Nanobody design against an ArsR family transcriptional regulator

The target is an ArsR family transcriptional regulator from Desulfovibrio vulgaris.

Target sequence: MDTTTQHIEKQAQLFKALGHPSRLRMVHFLKGGARCVCELQELIGSDMSTVSRHLSVLKNAKIVKDEKKGTNVYYSLALPCLSAFLECTYDTPFRRKCCVESMGIANGNQEVEG

Starting nanobody, numbered sequentially along the chain: EVQLVESGGGLVQPGGSLRLSCAASGFDFEYYSMSWVRQAPGKGLEWVSYIRFSGKTTNYADSVKGRFTISRDNSKNTLYLQMNSLRAEDTASYYCARISSYDGKVTVWGQGTLVTVSS

Predicted structure:
Amino acid sequence: MDTTTQHIEKQAQLFKALGHPSRLRMVHFLKGGARCVCELQELIGSDMSTVSRHLSVLKNAKIVKDEKKGTNVYYSLALPCLSAFLECTYDTPFRRKCCVESMGIANGNQEVEG
Amino acid sequence: EVQLVESGGGLVQPGGSLRLSCAASGFDFEYYSMSWVRQAPGKGLEWVSYIRFSGKTTNYADSVKGRFTISRDNSKNTLYLQMNSLRAEDTASYYCARISSYDGKVTVWGQGTLVTVSS
């Protein structure tokens, strides 16, 4: 199996891990910084076993990482650039900026970022 | 841009009430826990109250417990502080603050609104 096929399979696994509304909500929530498991459960509104399963899927896909701090476990994004990519998939003005930059145009439009 | 803008401060008599508002913009307000922090003239910062991003959990400093109520309306991107039974020692600039859950630090400050409790 060649290197290109291995990369495609790893990418597919990443997108399968993101292919759930609860996991996407968790990823967006985590762009604001590390969150404890209790906050992630509160966000989703599911029992702890369901939340833990979603976090395992994201962790196994290397989308999130965990850290024990005192008696709490915190999750954070392991792929911080992922949030910008996901925002490109929205039907918003940011989506237009992402498409312009991906075309390699050095002097794109003069719209203000931020 | 990320902004927090307080309003509702003013002059009030002891025993009176005020309601402070904090309008948030430029970020997903519903994902962030928030606090009120105050600074009396010539003194350091004193934490007043905290509310979780969902609004389900609140905490208060002992000095204001039972008199102040923190609340939020995530549909309006607004944080509130209802202050009842005001005392002269509540005189301070009141700041709206966005809180990091990881380290408890303030990540964004408002400009502050002055509350003066005086007869």

All structures and binding outcomes here are computational predictions, and none has been measured.

1. The first candidate edits the starting nanobody, our initial baseline, changing tyrosine 32 to phenylalanine, phenylalanine 53 to tyrosine and serine 101 to tryptophan. It is expected to be a far weaker binder, with no reliable docked structure. In the baseline, Tyr32 rests on target Gly32, Phe53 packs against target Phe29, Glu39, Glu42 and Leu43, and Ser101 hydrogen bonds to target Glu39 and the Ala34 backbone. Tryptophan may be too bulky for that last site, but the edits cannot be judged separately.

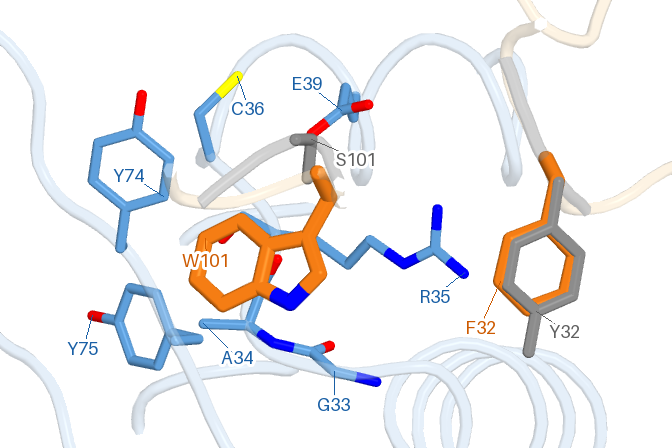
Serine 101 to tryptophan and tyrosine 32 to phenylalanine, overlaid on the baseline pose near target Ala34, Arg35 and Glu39, with old side chains gray, new ones orange and target residues blue. Only one of the repeated predictions is pictured each time, with dashes for its possible hydrogen bonds; the text counts only contacts that most of the models share.

2. Changing aspartate 28 to leucine, tyrosine 31 to phenylalanine and arginine 52 to phenylalanine is predicted to be very harmful. No convincing complex forms. Asp28 makes a baseline salt bridge with target Lys31, and Arg52 makes one with target Glu42. Hydrophobic replacements can supply neither, which may explain the loss.

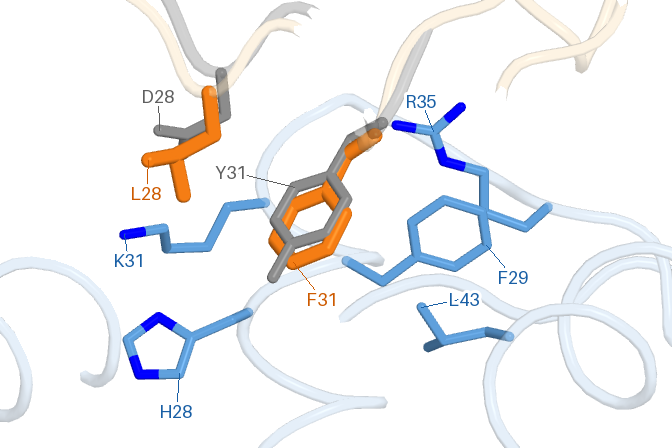
Tyrosine 31 to phenylalanine and aspartate 28 to leucine, with target His28, Phe29 and Lys31.

3. With phenylalanine 53 to tyrosine, isoleucine 99 to serine and serine 101 to tyrosine, the modelled interface deteriorates sharply and the binding position becomes uncertain. Ile99 has no consistent target contact, though it could support its own loop, CDR3. As in the first candidate, a large ring replaces the small, hydrogen-bonding Ser101 while residue 53 gains a hydroxyl. Either could be disruptive.

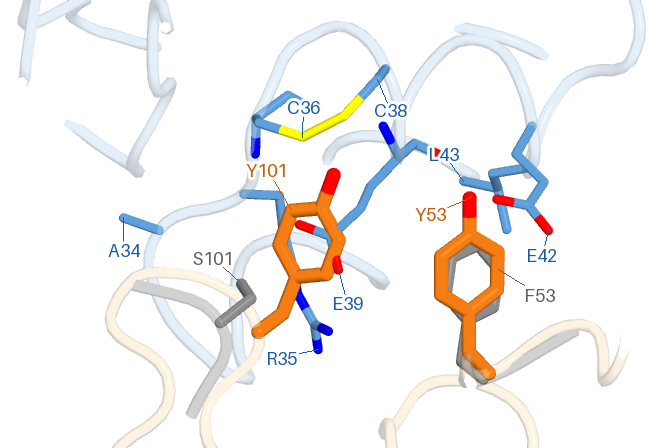
Serine 101 to tyrosine and phenylalanine 53 to tyrosine, overlaid on the baseline pose near target Ala34, Glu39 and Leu43.

4. A single edit in CDR2, arginine 52 to serine, is expected to reduce affinity. The salt bridge with target Glu42 gives way to a hydrogen bond with the same residue. Serine thus keeps a polar link, but its short side chain may serve this glutamate less well.

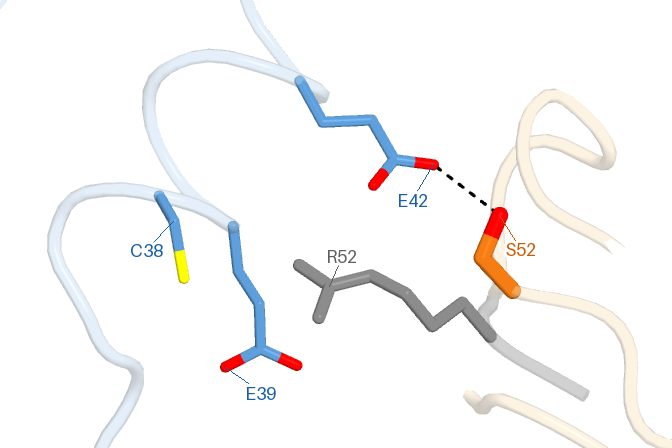
Arginine 52 to serine, with target Cys38, Glu39 and Glu42.

5. Tyrosine 31 to arginine, together with serine 33 to threonine, is expected to reduce affinity greatly, leaving the nanobody without a dependable placement. Tyr31 in CDR1 packs against target His28, Phe29 and Leu43, and makes a backbone-mediated hydrogen bond to target Arg35. Ser33 only grazes target Glu39. A flexible, charged arginine is probably a poor substitute for the ring on this largely nonpolar patch, although threonine may contribute.

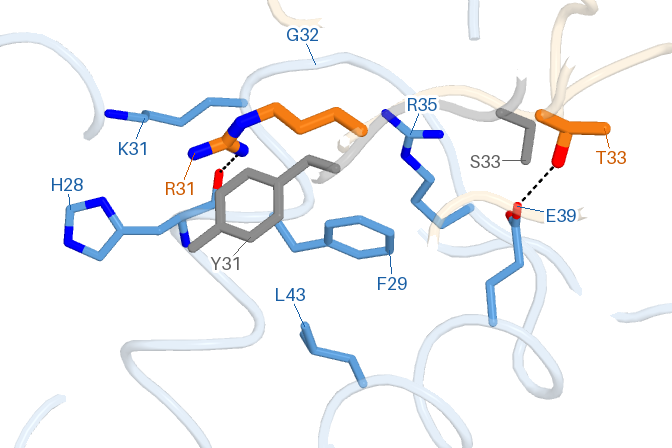
Tyrosine 31 to arginine and serine 33 to threonine, with target His28, Phe29, Glu39 and Leu43.

6. Tyrosine 31 to serine, on its own, gives what is expected to be a much weaker binder. Again the model cannot settle on a complex. Serine retains a hydroxyl but lacks the ring that covers target His28, Phe29 and Leu43. Because this edit is isolated, we can infer that the packing of residue 31 matters.

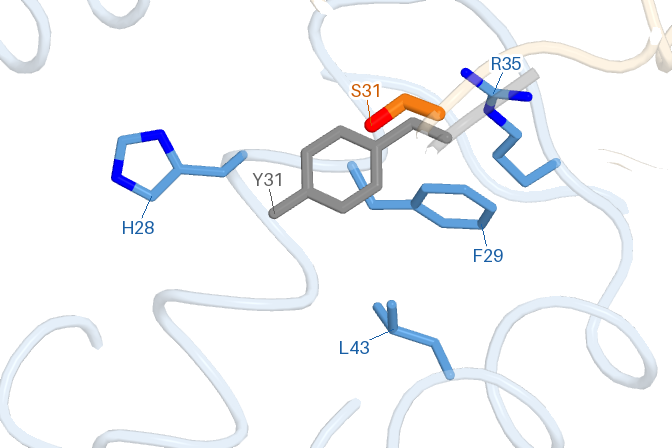
Tyrosine 31 to serine, with target His28, Phe29, Arg35 and Leu43.

7. The pair phenylalanine 53 to tyrosine and serine 54 to arginine is predicted to be strongly harmful, and yields no trustworthy binding geometry. Baseline Ser54 both packs on and hydrogen bonds to target Glu42. Arginine has a complementary charge, but may be too long for so close a contact. Tyr53 has now appeared repeatedly in unfavorable candidates, making it suspect, though never in isolation.

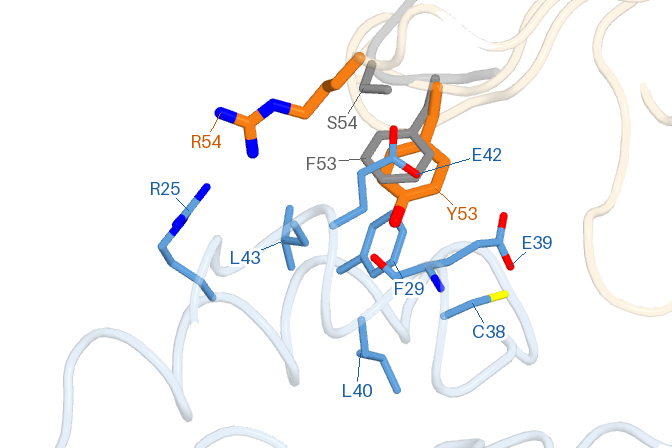
Phenylalanine 53 to tyrosine and serine 54 to arginine, overlaid on the baseline pose near target Phe29, Glu42 and Leu43.

8. When arginine 52 to serine is combined with valine 106 to isoleucine, the modelled interface deteriorates. Ser52 again offers target Glu42 a hydrogen bond in place of the salt bridge, while residue 106 has no lasting target contact in either form. The result resembles the serine edit alone, so the extra carbon in CDR3 brings no evident rescue.

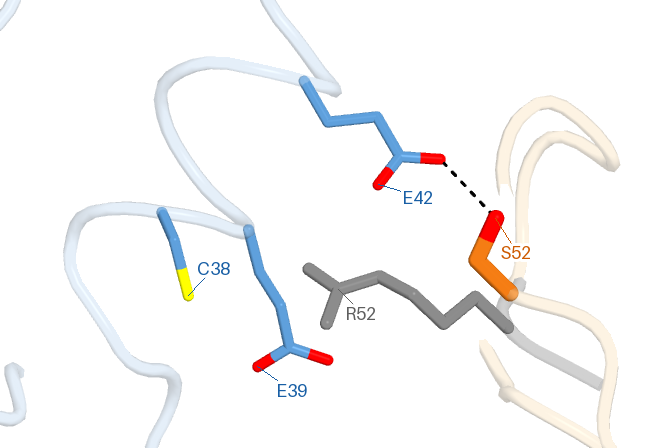
Arginine 52 to serine, beside target Cys38, Glu39 and Glu42.

9. This candidate changes tyrosine 32 to phenylalanine, phenylalanine 53 to asparagine and serine 54 to leucine. Affinity is expected to fall steeply, and no credible complex emerges. Asparagine lacks the broad surface that Phe53 presents to target Phe29 and Leu43, and leucine has no hydroxyl for target Glu42. Swapping the polar and nonpolar characters of these neighbors plausibly mismatches both.

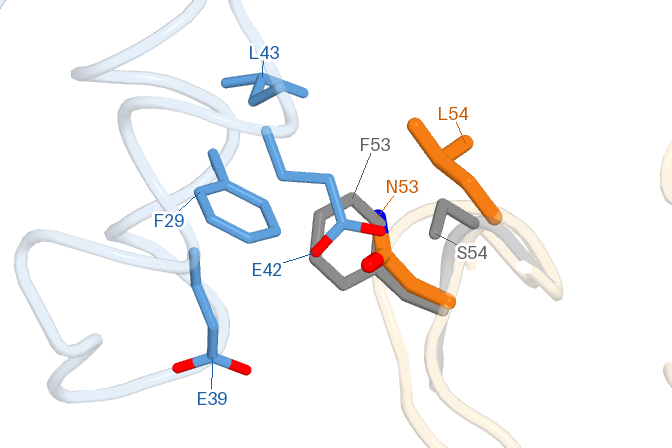
Phenylalanine 53 to asparagine and serine 54 to leucine, overlaid on the baseline pose near target Phe29, Glu39, Glu42 and Leu43.

10. Tyrosine 31 to phenylalanine, arginine 52 to tryptophan and serine 54 to glycine together make the modelled interface deteriorate severely, with no well-defined docking. The CDR2 edits remove both the salt bridge and the serine hydrogen bond to target Glu42. A carboxylate covered without suitable polar partners is costly, which is one possible explanation.

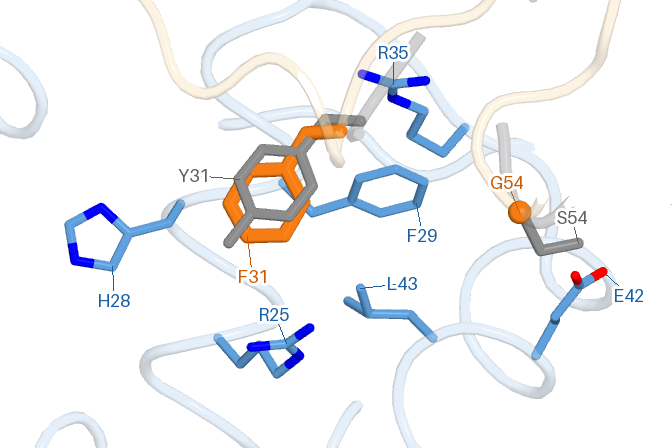
Tyrosine 31 to phenylalanine and serine 54 to glycine, with target His28, Phe29, Glu42 and Leu43.

11. Arginine 52 to asparagine is expected to enhance affinity, and this candidate becomes the baseline. The salt bridge to target Glu42 is replaced by a hydrogen bond, so a positive charge is evidently dispensable here. Serine makes the same kind of contact with the opposite outcome, so contact type alone cannot explain the gain. The amide's reach and geometry may simply fit better.

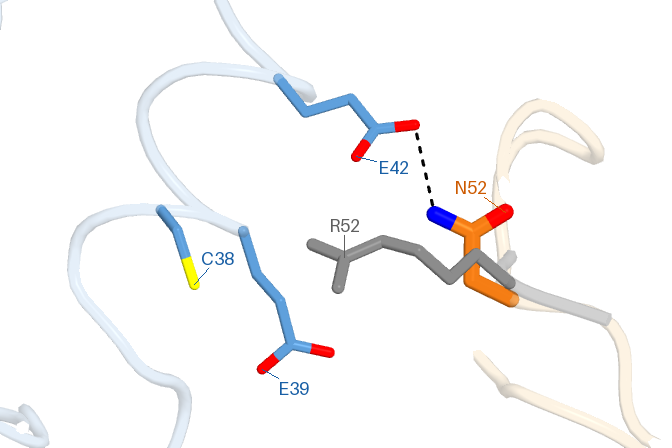
Arginine 52 to asparagine, with target Cys38, Glu39 and Glu42.

12. Tyrosine 31 to phenylalanine is predicted to be harmless but brings no clear gain, so the baseline keeps tyrosine. Both rings pack on target His28 and Phe29 and preserve the backbone-mediated bond to target Arg35. Phenylalanine also reaches target Leu43, which tyrosine no longer does in this baseline. The ring appears to matter more than its hydroxyl, suggesting that the companion edits drove the losses in candidates 2 and 10.

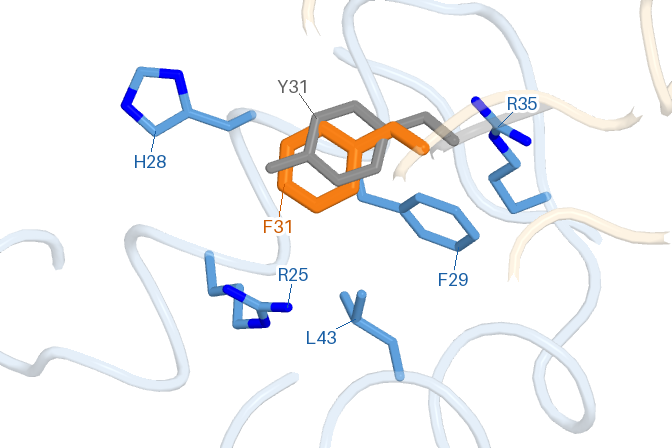
Tyrosine 31 to phenylalanine, with target His28, Phe29, Arg35 and Leu43.

13. With serine 54 to threonine and serine 100 to aspartate, the modelled interface improves, and both edits are carried forward. In this baseline Ser54 only hydrogen bonds to target Glu42. Threonine keeps that bond and adds packing, presumably through its methyl group. Asp100 brushes target Gly32, where serine had no regular contact. The threonine offers the more visible explanation, but neither edit is tested alone.

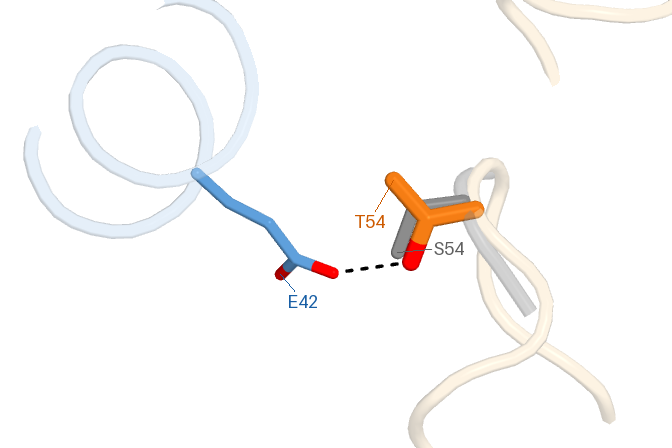
Serine 54 to threonine, with target Glu42.

14. A candidate carrying tyrosine 32 to leucine, phenylalanine 53 to isoleucine and tyrosine 102 to aspartate is expected to be a far weaker binder. Its position on the target is unresolved. Baseline Tyr102 in CDR3 packs against target Ala34, Glu67, Lys69 and Tyr74, hydrogen bonds to Glu67, and has a backbone-mediated bond to Lys69. Aspartate would give up much of that surface and put negative charge near Glu67. The rings lost at 32 and 53 may compound the problem.

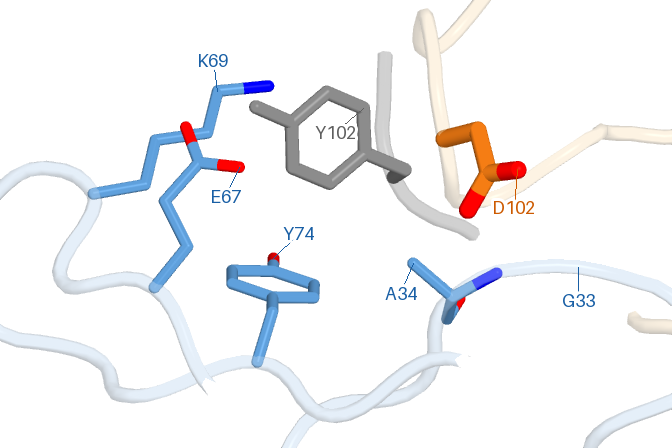
Tyrosine 102 to aspartate, overlaid on the baseline pose near target Ala34, Glu67, Lys69 and Tyr74.

15. Aspartate 28 to tyrosine, tyrosine 31 to isoleucine and tyrosine 102 to arginine are jointly predicted to be very harmful, with no secure docking. Asp28 no longer contacts the target consistently in this baseline, so the two lost tyrosines are likelier causes. Arginine could in principle pair with target Glu67, but would also lie near the like-charged target Lys69, and isoleucine lacks a flat face for target His28 and Phe29.

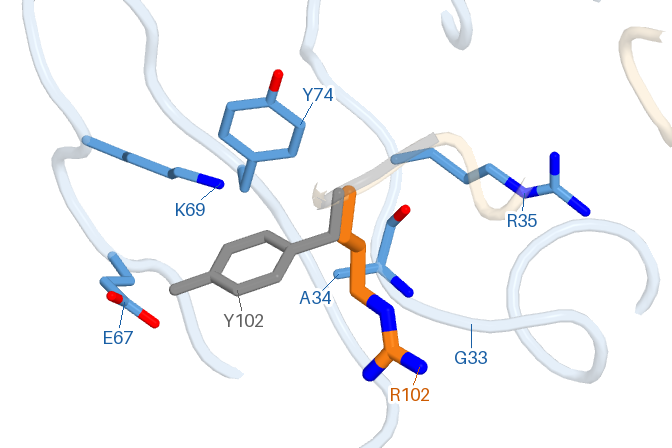
Tyrosine 102 to arginine, overlaid on the baseline pose near target Ala34, Glu67, Lys69 and Tyr74.

16. Changing tyrosine 32 to phenylalanine, serine 33 to histidine and lysine 56 to arginine is expected to enhance affinity, and all three edits enter the baseline. Phe32 keeps the packing on target Gly32, and residue 56 remains in only glancing contact with target Glu42. His33 packs on and hydrogen bonds to target Glu39, which Ser33 does not reliably reach. This new contact is a plausible source of the gain, though the credit belongs to the set.

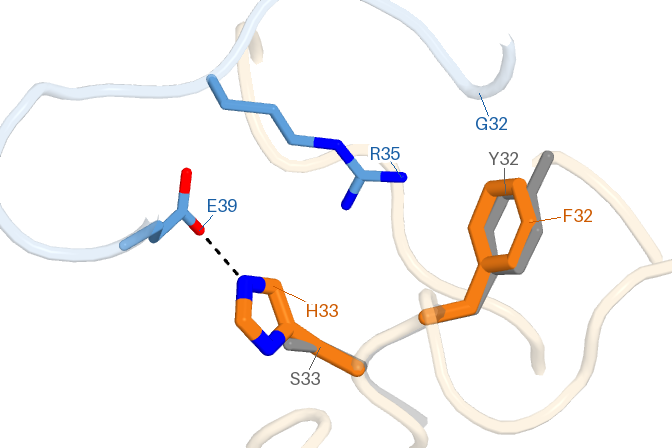
Tyrosine 32 to phenylalanine and serine 33 to histidine, with target Gly32, Arg35 and Glu39.

17. After histidine 33 to arginine, tyrosine 102 to glutamate and aspartate 103 to serine, the modelled interface deteriorates drastically and no clear binding mode remains. Asp103 has only marginal contact with target Lys69. The other edits seem more consequential: one replaces the histidine fitted against target Glu39, and the other trades the Tyr102 ring for a carboxylate that may repel target Glu67.

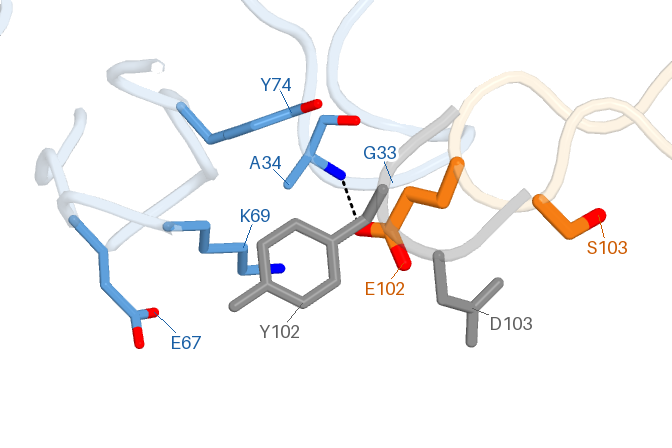
Tyrosine 102 to glutamate and aspartate 103 to serine, with target Ala34, Glu67, Lys69 and Tyr74.

The best design overall is candidate 16, which has a confidently modelled interface and is expected to be a much stronger binder than the starting nanobody. It carries Phe32, His33, Asn52, Thr54, Arg56 and Asp100.

Final sequence: EVQLVESGGGLVQPGGSLRLSCAASGFDFEYFHMSWVRQAPGKGLEWVSYINFTGRTTNYADSVKGRFTISRDNSKNTLYLQMNSLRAEDTASYYCARIDSYDGKVTVWGQGTLVTVSS

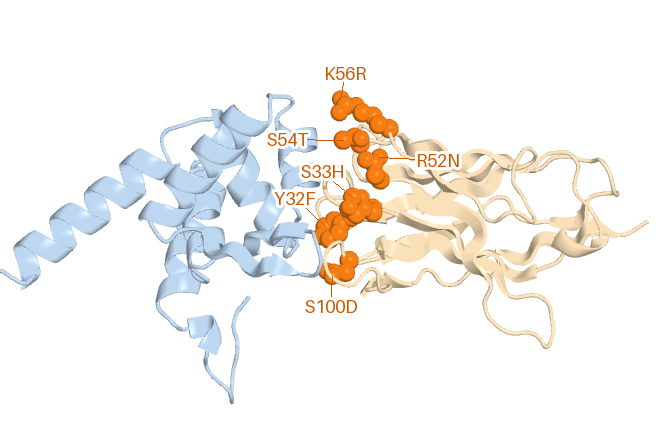
The whole final complex, with the target pale blue, the binder pale orange and side chains that differ from the start as orange spheres.

Against this target, the predictions favor aromatic side chains at binder positions 31, 53 and 102. At 31, tyrosine or phenylalanine covers target His28 and Phe29. Phe53 lies against target Phe29, Glu39, Glu42 and Leu43, while Tyr102 spans target Ala34, Glu67, Lys69 and Tyr74. The evidence is firmest at 31, since 53 and 102 are only ever edited alongside other positions. A further ring at binder position 32 rests on target Gly32.

Around the target's helical glutamates, the predictions favor well-fitted hydrogen-bonding groups, which need not be charged. Binder Asn52 and Thr54 engage target Glu42, His33 engages target Glu39, and Ser101 bonds to target Arg35 and Glu39 in the final design. The edits to avoid, on these predictions, are serine at 31 or 52 and, more tentatively, large rings at 52 or 101, charged residues at 31 or 102, replacement of Phe53, and loss of the small hydroxyl-bearing side chain at 54.